# Reading a minibinder interface, one mutant at a time

The target is a DUF6968 domain-containing protein from Corynebacterium.

Target sequence: MAFIETPVLQRVLQKLDGSSIEILVSAPVLEGQDWFTNWSIKGLEDGDVNLSSGGIDSMQSMMFALSAIGDRIAAEQQELLFMGSESLQLLRTAPPIEPDLWSASVQAPTA

Starting binder: SPELLELLSIYLVRPKDGDDKLVFFQENEKGDKIATVLSDMTQEFKRVSYEEGKEIVENSKILMKN

In silico complex, binder last:
């Protein structure tokens, strides 16, 4: 079985060589007292990433998953495009400024 | 295979009446637009029309977008 059987979100990024990176996200699910959002990144040079991000509710687990995806893509040392743009429009984990704040940012790859 | 729904944009919003929501705007292979909403109160991930998604965002304070 694939790690993501029923994705609810997808994003495709293009490498400059024409191949693709595929991002897949599942709906959050309650496991015990915590919520988990499974996600995958396929097509990375070092192989696929299949991970789960936890949270105290479904919204937090989803935001953590999206931010973790953005952080992982930002660690790539190659140029990537989203729909032909260097602006990938992925969330990132931002440094906290105050307790209990959360935030997101859009990151473009370096040219 | 299941229909792929490409994610275009994400909004975190606070409606005047109700709970905070994540609104995902998406597009299928044919270019048809759709939205999906995650509600803070219900914890449910629900497909809605693109127009309903727009209405939710337009009637809410935008806390975050990308």
């Amino acid at each position: 079985m694939a790690f993501i059987e029923t994705p609810v979100l997808q994003r495709v990024l293009q490498k400059l060589d024409g191949s693709s990176i595929e991002i897949l996200v599942s709906a959050p699910v309650l496991e015990g007292q915590d919520w988990f959002t499974n996600w995958s990144i396929k097509g990375l040079e070092d192989g696929d990433v299949n991970l789960s991000s936890g949270g105290i509710d479904s919204m937090q687990s989803m935001m953590f998953a999206l931010s973790a995806i953005g952080d992982r893509i930002a660690a790539e040392q190659q140029e990537l495009l989203f729909m032909g743009s260097e602006s990938l429009q992925l969330l990132r984990t931002a440094p906290p400024i105050e307790p209990d704040l959360w935030s997101a940012s859009v990151q473009a790859p370096t040219a | 295979s299941p229909e792929l729904l490409e994610l275009l944009s994400i909004y975190l919003v606070r409606p005047k009446d109700g709970d905070d929501k994540l609104v995902f705007f998406q597009e299928n292979e044919k270019g048809d637009k759709i939205a999906t909403v995650l509600s803070d109160m219900t914890q449910e991930f629900k497909r809605v029309s693109y127009e309903e998604g727009k209405e939710i965002v337009e009637n809410s304070k935008i806390l975050m977008k990308n």

All structures and binding outcomes here are computed predictions, not measurements.

## The binder's first two strands

The first mutant is Phe24→Tyr + Arg47→Lys. Binder Phe24, on strand 2, rests against target Leu9, Met62 and Leu66, while Arg47, on strand 4, grazes target Val8. The pair is predicted to bind worse, so the start remains the working design. No reliable pose emerges. Burying a hydroxyl among nonpolar side chains may be costly, but the two mutations cannot be judged separately.

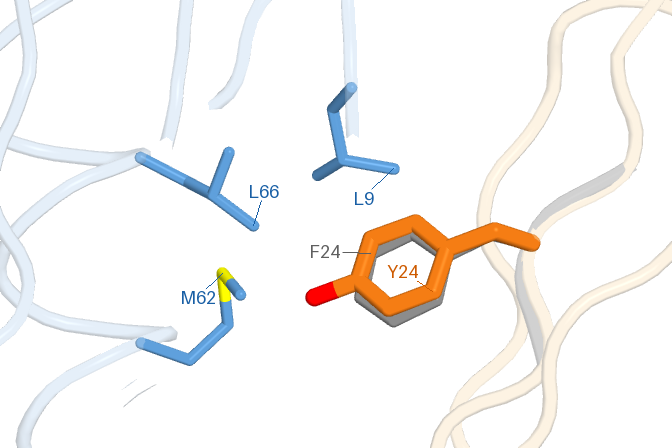
Phe24→Tyr laid onto the earlier pose, with the old side chain gray, the new one orange, and target Leu9, Met62 and Leu66 blue. Here and below, any dashes link polar atoms that lie close in one sampled model; the text counts only contacts that most of the models share.

Leu12→Ala shortens a strand 1 side chain that touches target Met59 and Trp102. It scores below the working design and cannot be placed with confidence. Alanine is probably too short to cover this hydrophobic surface.

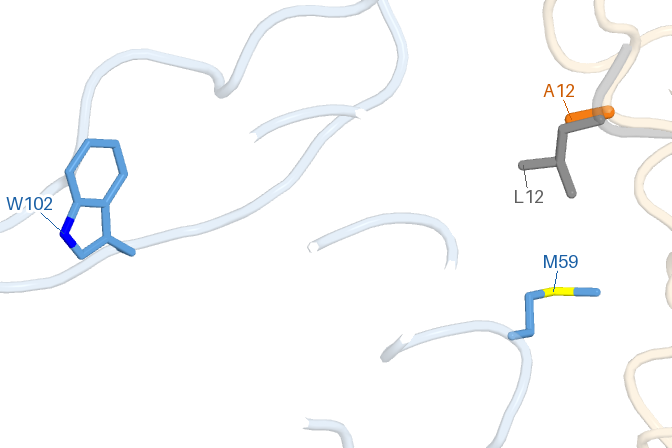
Leu12→Ala beside target Met59 and Trp102.

Glu6→Gln neutralizes a strand 1 residue that lies against target Arg11 and hydrogen-bonds to the backbone of target Val12. This mutant is predicted to bind better and becomes the working design. Glutamine keeps the hydrogen bond but not the Arg11 packing. These contacts do not explain the gain, since an acid near arginine would usually be welcome.

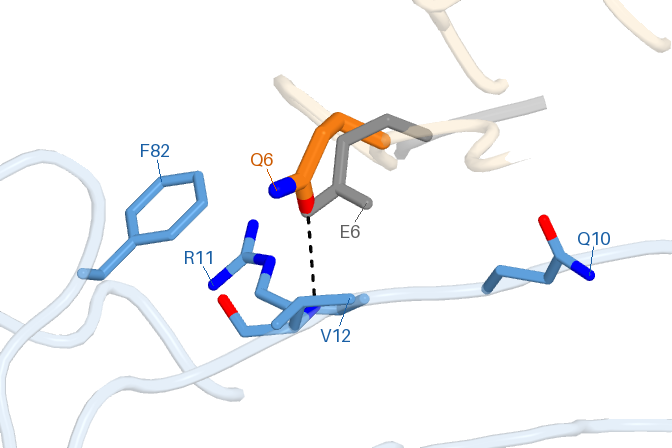
Glu6→Gln with target Gln10, Arg11, Val12 and Phe82.

## Around the start of the target helix

Leu38→Asp puts a charge on strand 3, where leucine meets target Ser58, Met59 and Met62. The mutant scores below the working design, with no dependable pose. A carboxylate likely pays to shed water here and gets little back from the methionines.

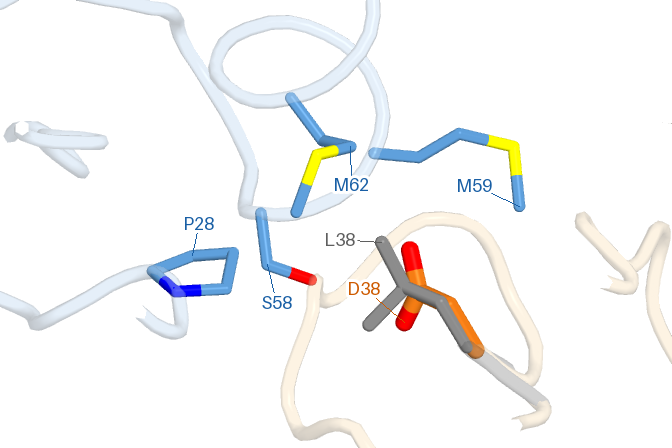
Leu38→Asp laid onto the earlier pose, near target Pro28, Ser58, Met59 and Met62.

Leu5→Tyr + Asp40→Ser alters two binder loops. Leu5 hydrogen-bonds through its backbone to target Gln10, and Asp40 touches target Met59 close to the negative charge of target Asp57. Together the mutations score far above the working design, and both are carried forward. The new tyrosine only brushes Gln10 and the serine only brushes Met59, while binder Leu8 gains contact with target Phe82. Relief of charge repulsion is a plausible cause, although neither mutation is tested alone.

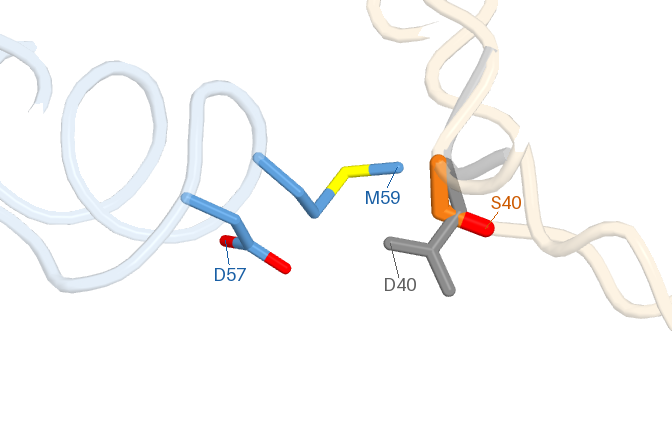
Asp40→Ser beside target Asp57 and Met59.

Gln43→Val replaces a strand 4 residue that sits against target Trp35 and Ser58 and hydrogen-bonds to both the backbone and side chain of that serine. It is predicted to bind far worse, and its placement is uncertain. Valine's side chain cannot make those bonds, which suggests that they help anchor the binder.

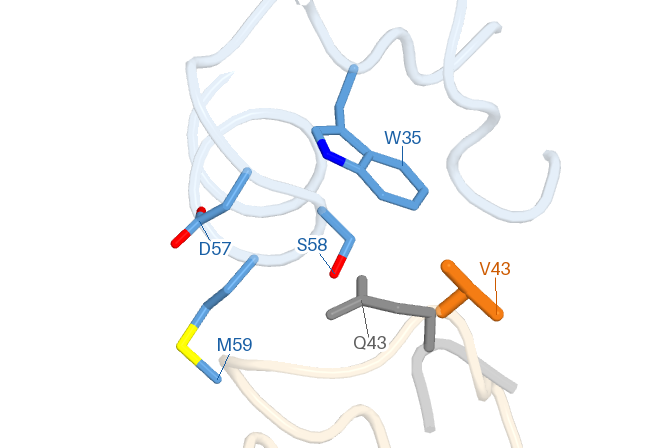
Gln43→Val with target Trp35, Asp57, Ser58 and Met59.

Further along strand 4, Phe45→Ile removes a ring that contacts target Val8, Leu9, Ala27, Pro28 and Met62. The result scores far above the working design and takes its place. Isoleucine retains only Val8 and Ala27, but binder Ser40 now settles against target Met59, and the backbone of binder Gln43 gains a hydrogen bond to target Ser58. The smaller side chain may let its neighbours seat more closely.

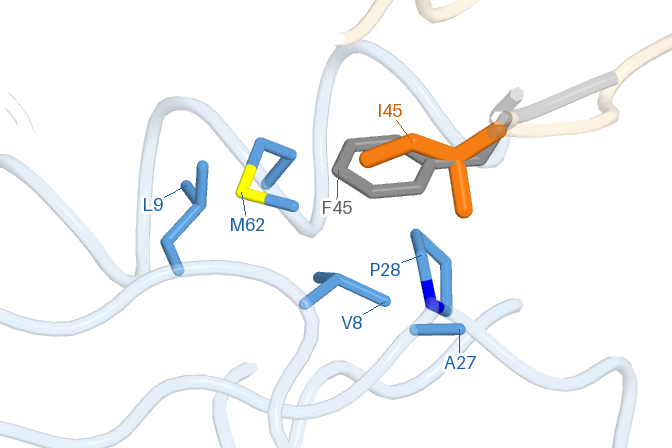
Phe45→Ile among target Val8, Leu9, Ala27, Pro28 and Met62.

## Strand 1 and the helix-facing surface

Leu8→Lys adds a positive charge on strand 1, where leucine touches target Phe82. Predicted binding is about the same, so leucine stays. Lysine reaches target Met83 as well as Phe82, while binder Ser40 loses its contact with target Met59. Lysine's hydrocarbon stem probably stands in for leucine.

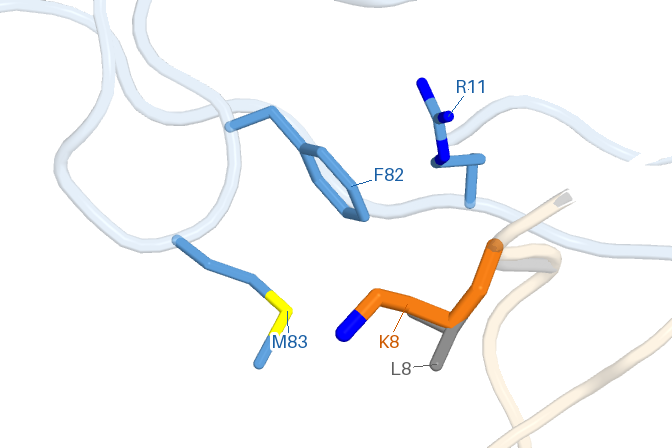
Leu8→Lys near target Arg11, Phe82 and Met83.

Ser40→Ile enlarges the loop residue lying against target Met59. This mutant scores far below the working design and yields no trustworthy pose. Although methionine is a hydrophobic partner, the loop may lack the room or the backbone shape for a β-branched residue, one that forks right beside the main chain.

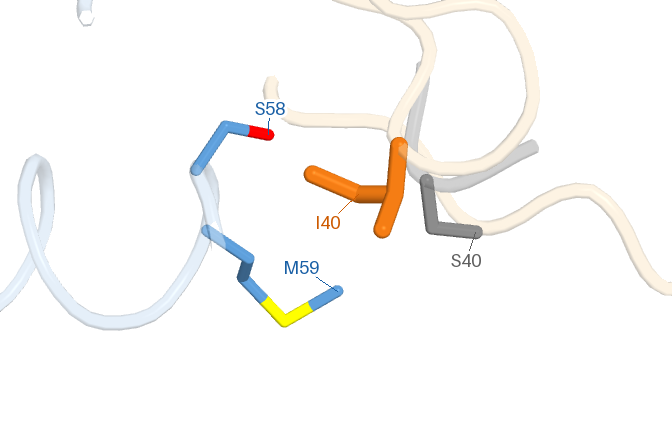
Ser40→Ile beside target Ser58 and Met59.

In Leu8→Glu + Met41→Arg, the leucine against target Phe82 changes along with a loop methionine that has no consistent target contact. The pair scores about level with the working design and is not kept. Glutamate still touches Phe82, and arginine finds no steady partner. Taken with the lysine mutant, this suggests that charge matters little at binder position 8.

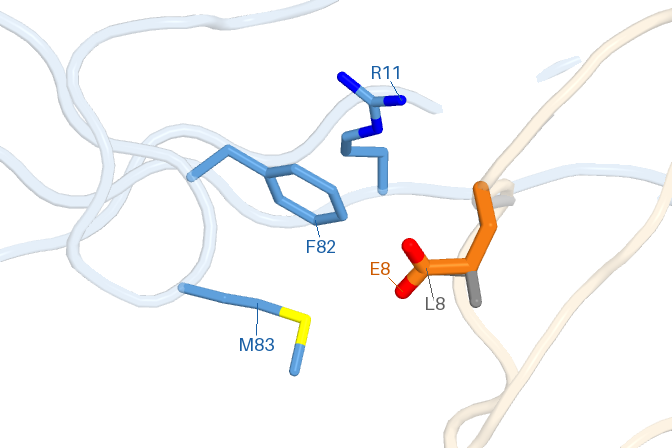
Leu8→Glu near target Arg11, Phe82 and Met83.

Leu38→Ile moves the branch point of the side chain covering target Ser58, Met59 and Met62. It is predicted to bind far worse. Isoleucine keeps both methionines, but neither it nor binder Gln43 packs against Ser58, and binder Leu8 leaves target Phe82. With aspartate also unfavorable, the site seems to need leucine's shape as well as its hydrophobicity.

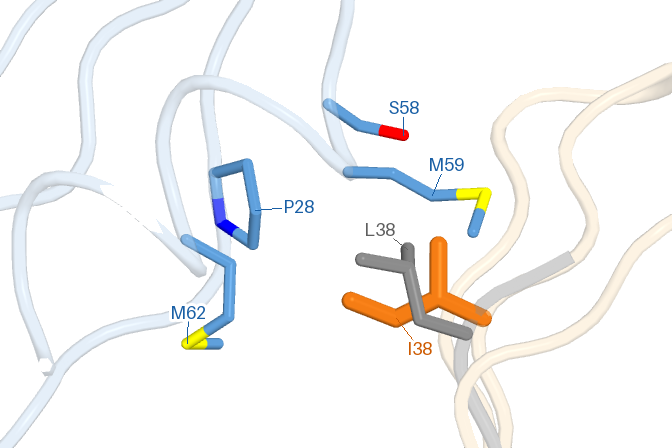
Leu38→Ile with target Pro28, Ser58, Met59 and Met62.

Leu8→Phe sets an aromatic ring where leucine meets target Phe82. The mutant scores far below the working design. The new residue touches target Phe82 and Met83 and makes a backbone hydrogen bond to target Arg11, but binder Gln43 loses the bond from its backbone to target Ser58. Unlike flexible lysine or glutamate, a rigid ring may shift the binder at the expense of contacts elsewhere.

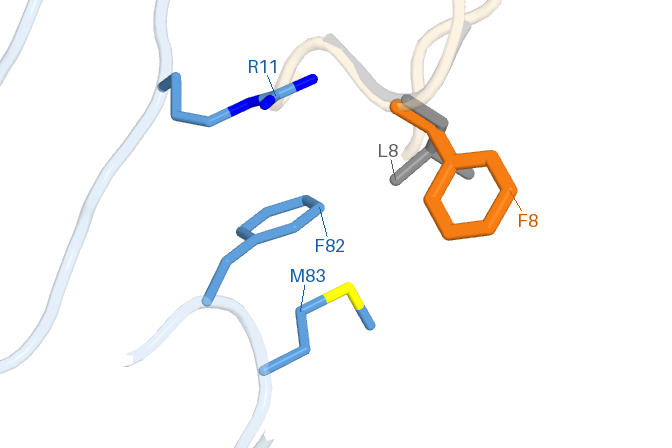
Leu8→Phe near target Arg11, Phe82 and Met83.

Gln6→Arg lengthens and charges a residue that now both touches target Val12 and hydrogen-bonds to its backbone. Predicted binding is far worse. Arginine lies against target Met83 instead, and binder Leu8 and Ser40 lose their packing on the target. The likely cost is the Val12 bond, which glutamate and glutamine both make, perhaps compounded by repulsion from target Arg11.

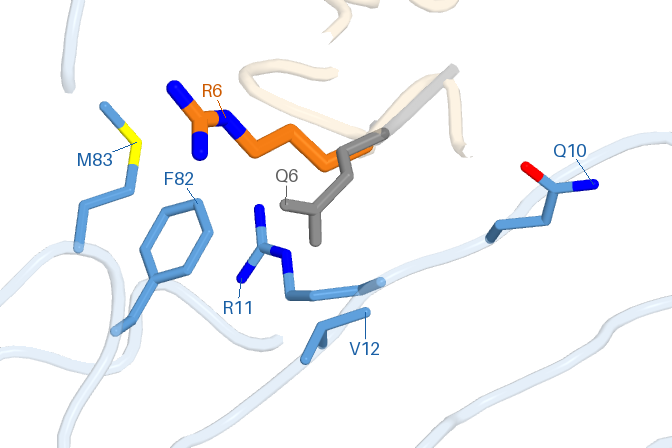
Gln6→Arg with target Gln10, Arg11, Val12, Phe82 and Met83.

Phe24→Leu puts a smaller hydrophobic residue against target Leu9, Met62 and Leu66. It scores far below the working design. Leucine only skims Leu9 and Leu66, and contacts rearrange: binder Leu4, Tyr5 and Leu12 gain some, while binder Leu8, Ile10 and Leu38 lose others. The full ring is probably needed to fill this patch and hold the binder in position.

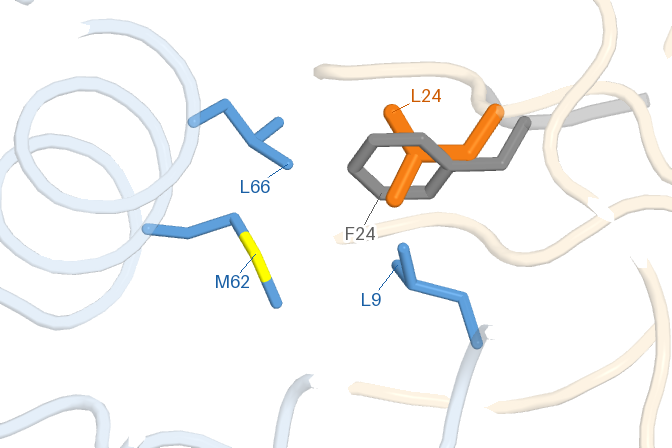
Phe24→Leu facing target Leu9, Met62 and Leu66.

## Strand 5 and the target loop around Leu91

Asn66→Gln extends the binder's terminal residue, which hydrogen-bonds to the backbone of target Gln89 and touches target Leu91. Predicted binding hardly changes, and asparagine stays. Glutamine gives up the bond and lies along target Gln89, Leu90 and Leu91, apparently an even trade.

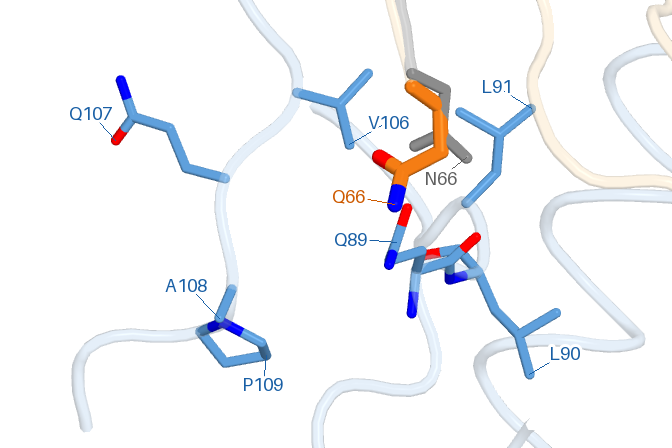
Asn66→Gln with target Gln89, Leu90, Leu91 and nearby residues.

Met64→Ile changes a strand 5 residue resting on target Met63 and Leu91. It scores roughly level with the working design and is not adopted. Isoleucine makes only glancing contact with Met63, so the methionine's packing seems to contribute little.

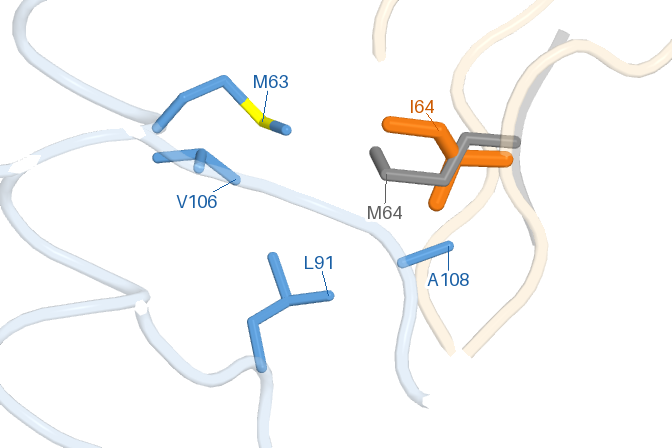
Met64→Ile near target Met63, Leu91, Val106 and Ala108.

Asn66→Leu removes the amide that bonds to the backbone of target Gln89 beside target Leu91. The mutant is predicted to bind about as well, leaving the working design unchanged. Leucine contacts target Gln89, Leu90 and Leu91, while binder Ile10 loses touch with Leu91. As with glutamine, broader packing may offset the missing bond.

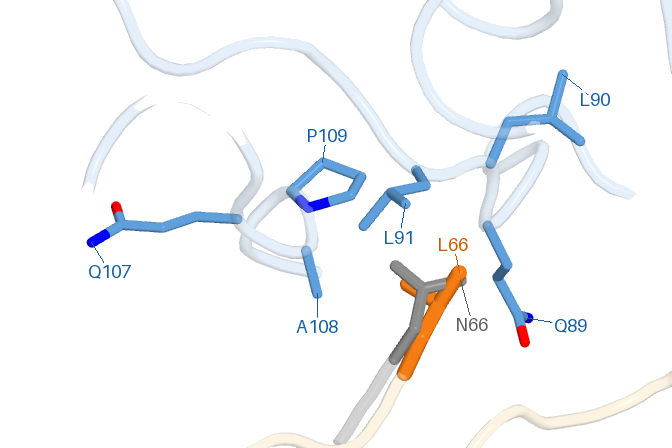
Asn66→Leu with target Gln89, Leu90, Leu91 and nearby residues.

## The whole interface

The best design carries Leu5→Tyr + Glu6→Gln + Asp40→Ser + Phe45→Ile. It is predicted to bind far better than the start, and its interface is modelled with confidence.

Final binder: SPELYQLLSIYLVRPKDGDDKLVFFQENEKGDKIATVLSSMTQEIKRVSYEEGKEIVENSKILMKN

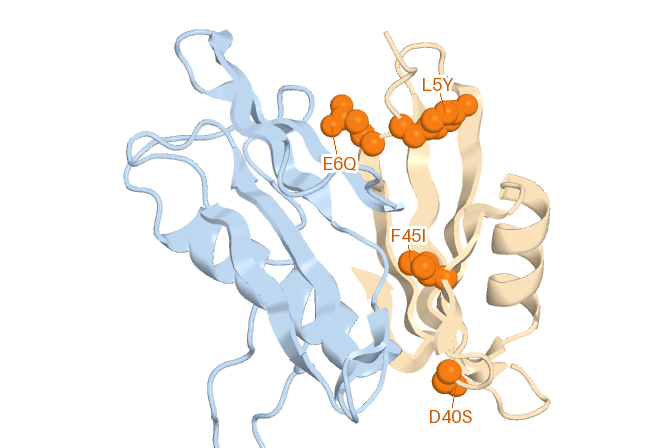
The final complex, with the target pale blue, the binder pale orange, and side chains that differ from the start as orange spheres.

The predictions favor a closely fitted hydrophobic surface over target Leu9, Met59, Met62 and Leu66. On the binder, that means phenylalanine at 24 and leucine at 12 and 38, with isoleucine preferred to phenylalanine at 45. Hydrogen bonds flank this core: binder Gln43 holds target Ser58, binder Gln6 reaches the backbone of target Val12, and binder Leu7 pairs backbone to backbone with target Gln10. Near target Asp57, binder position 40 appears best small and uncharged.

The predictions disfavor shrinking binder residue 12 or 24, charging or reshaping 38, removing the amide at 43, and placing arginine at 6, phenylalanine at 8 or isoleucine at 40. They leave more freedom at 64 and 66, and accept flexible side chains of either charge at 8.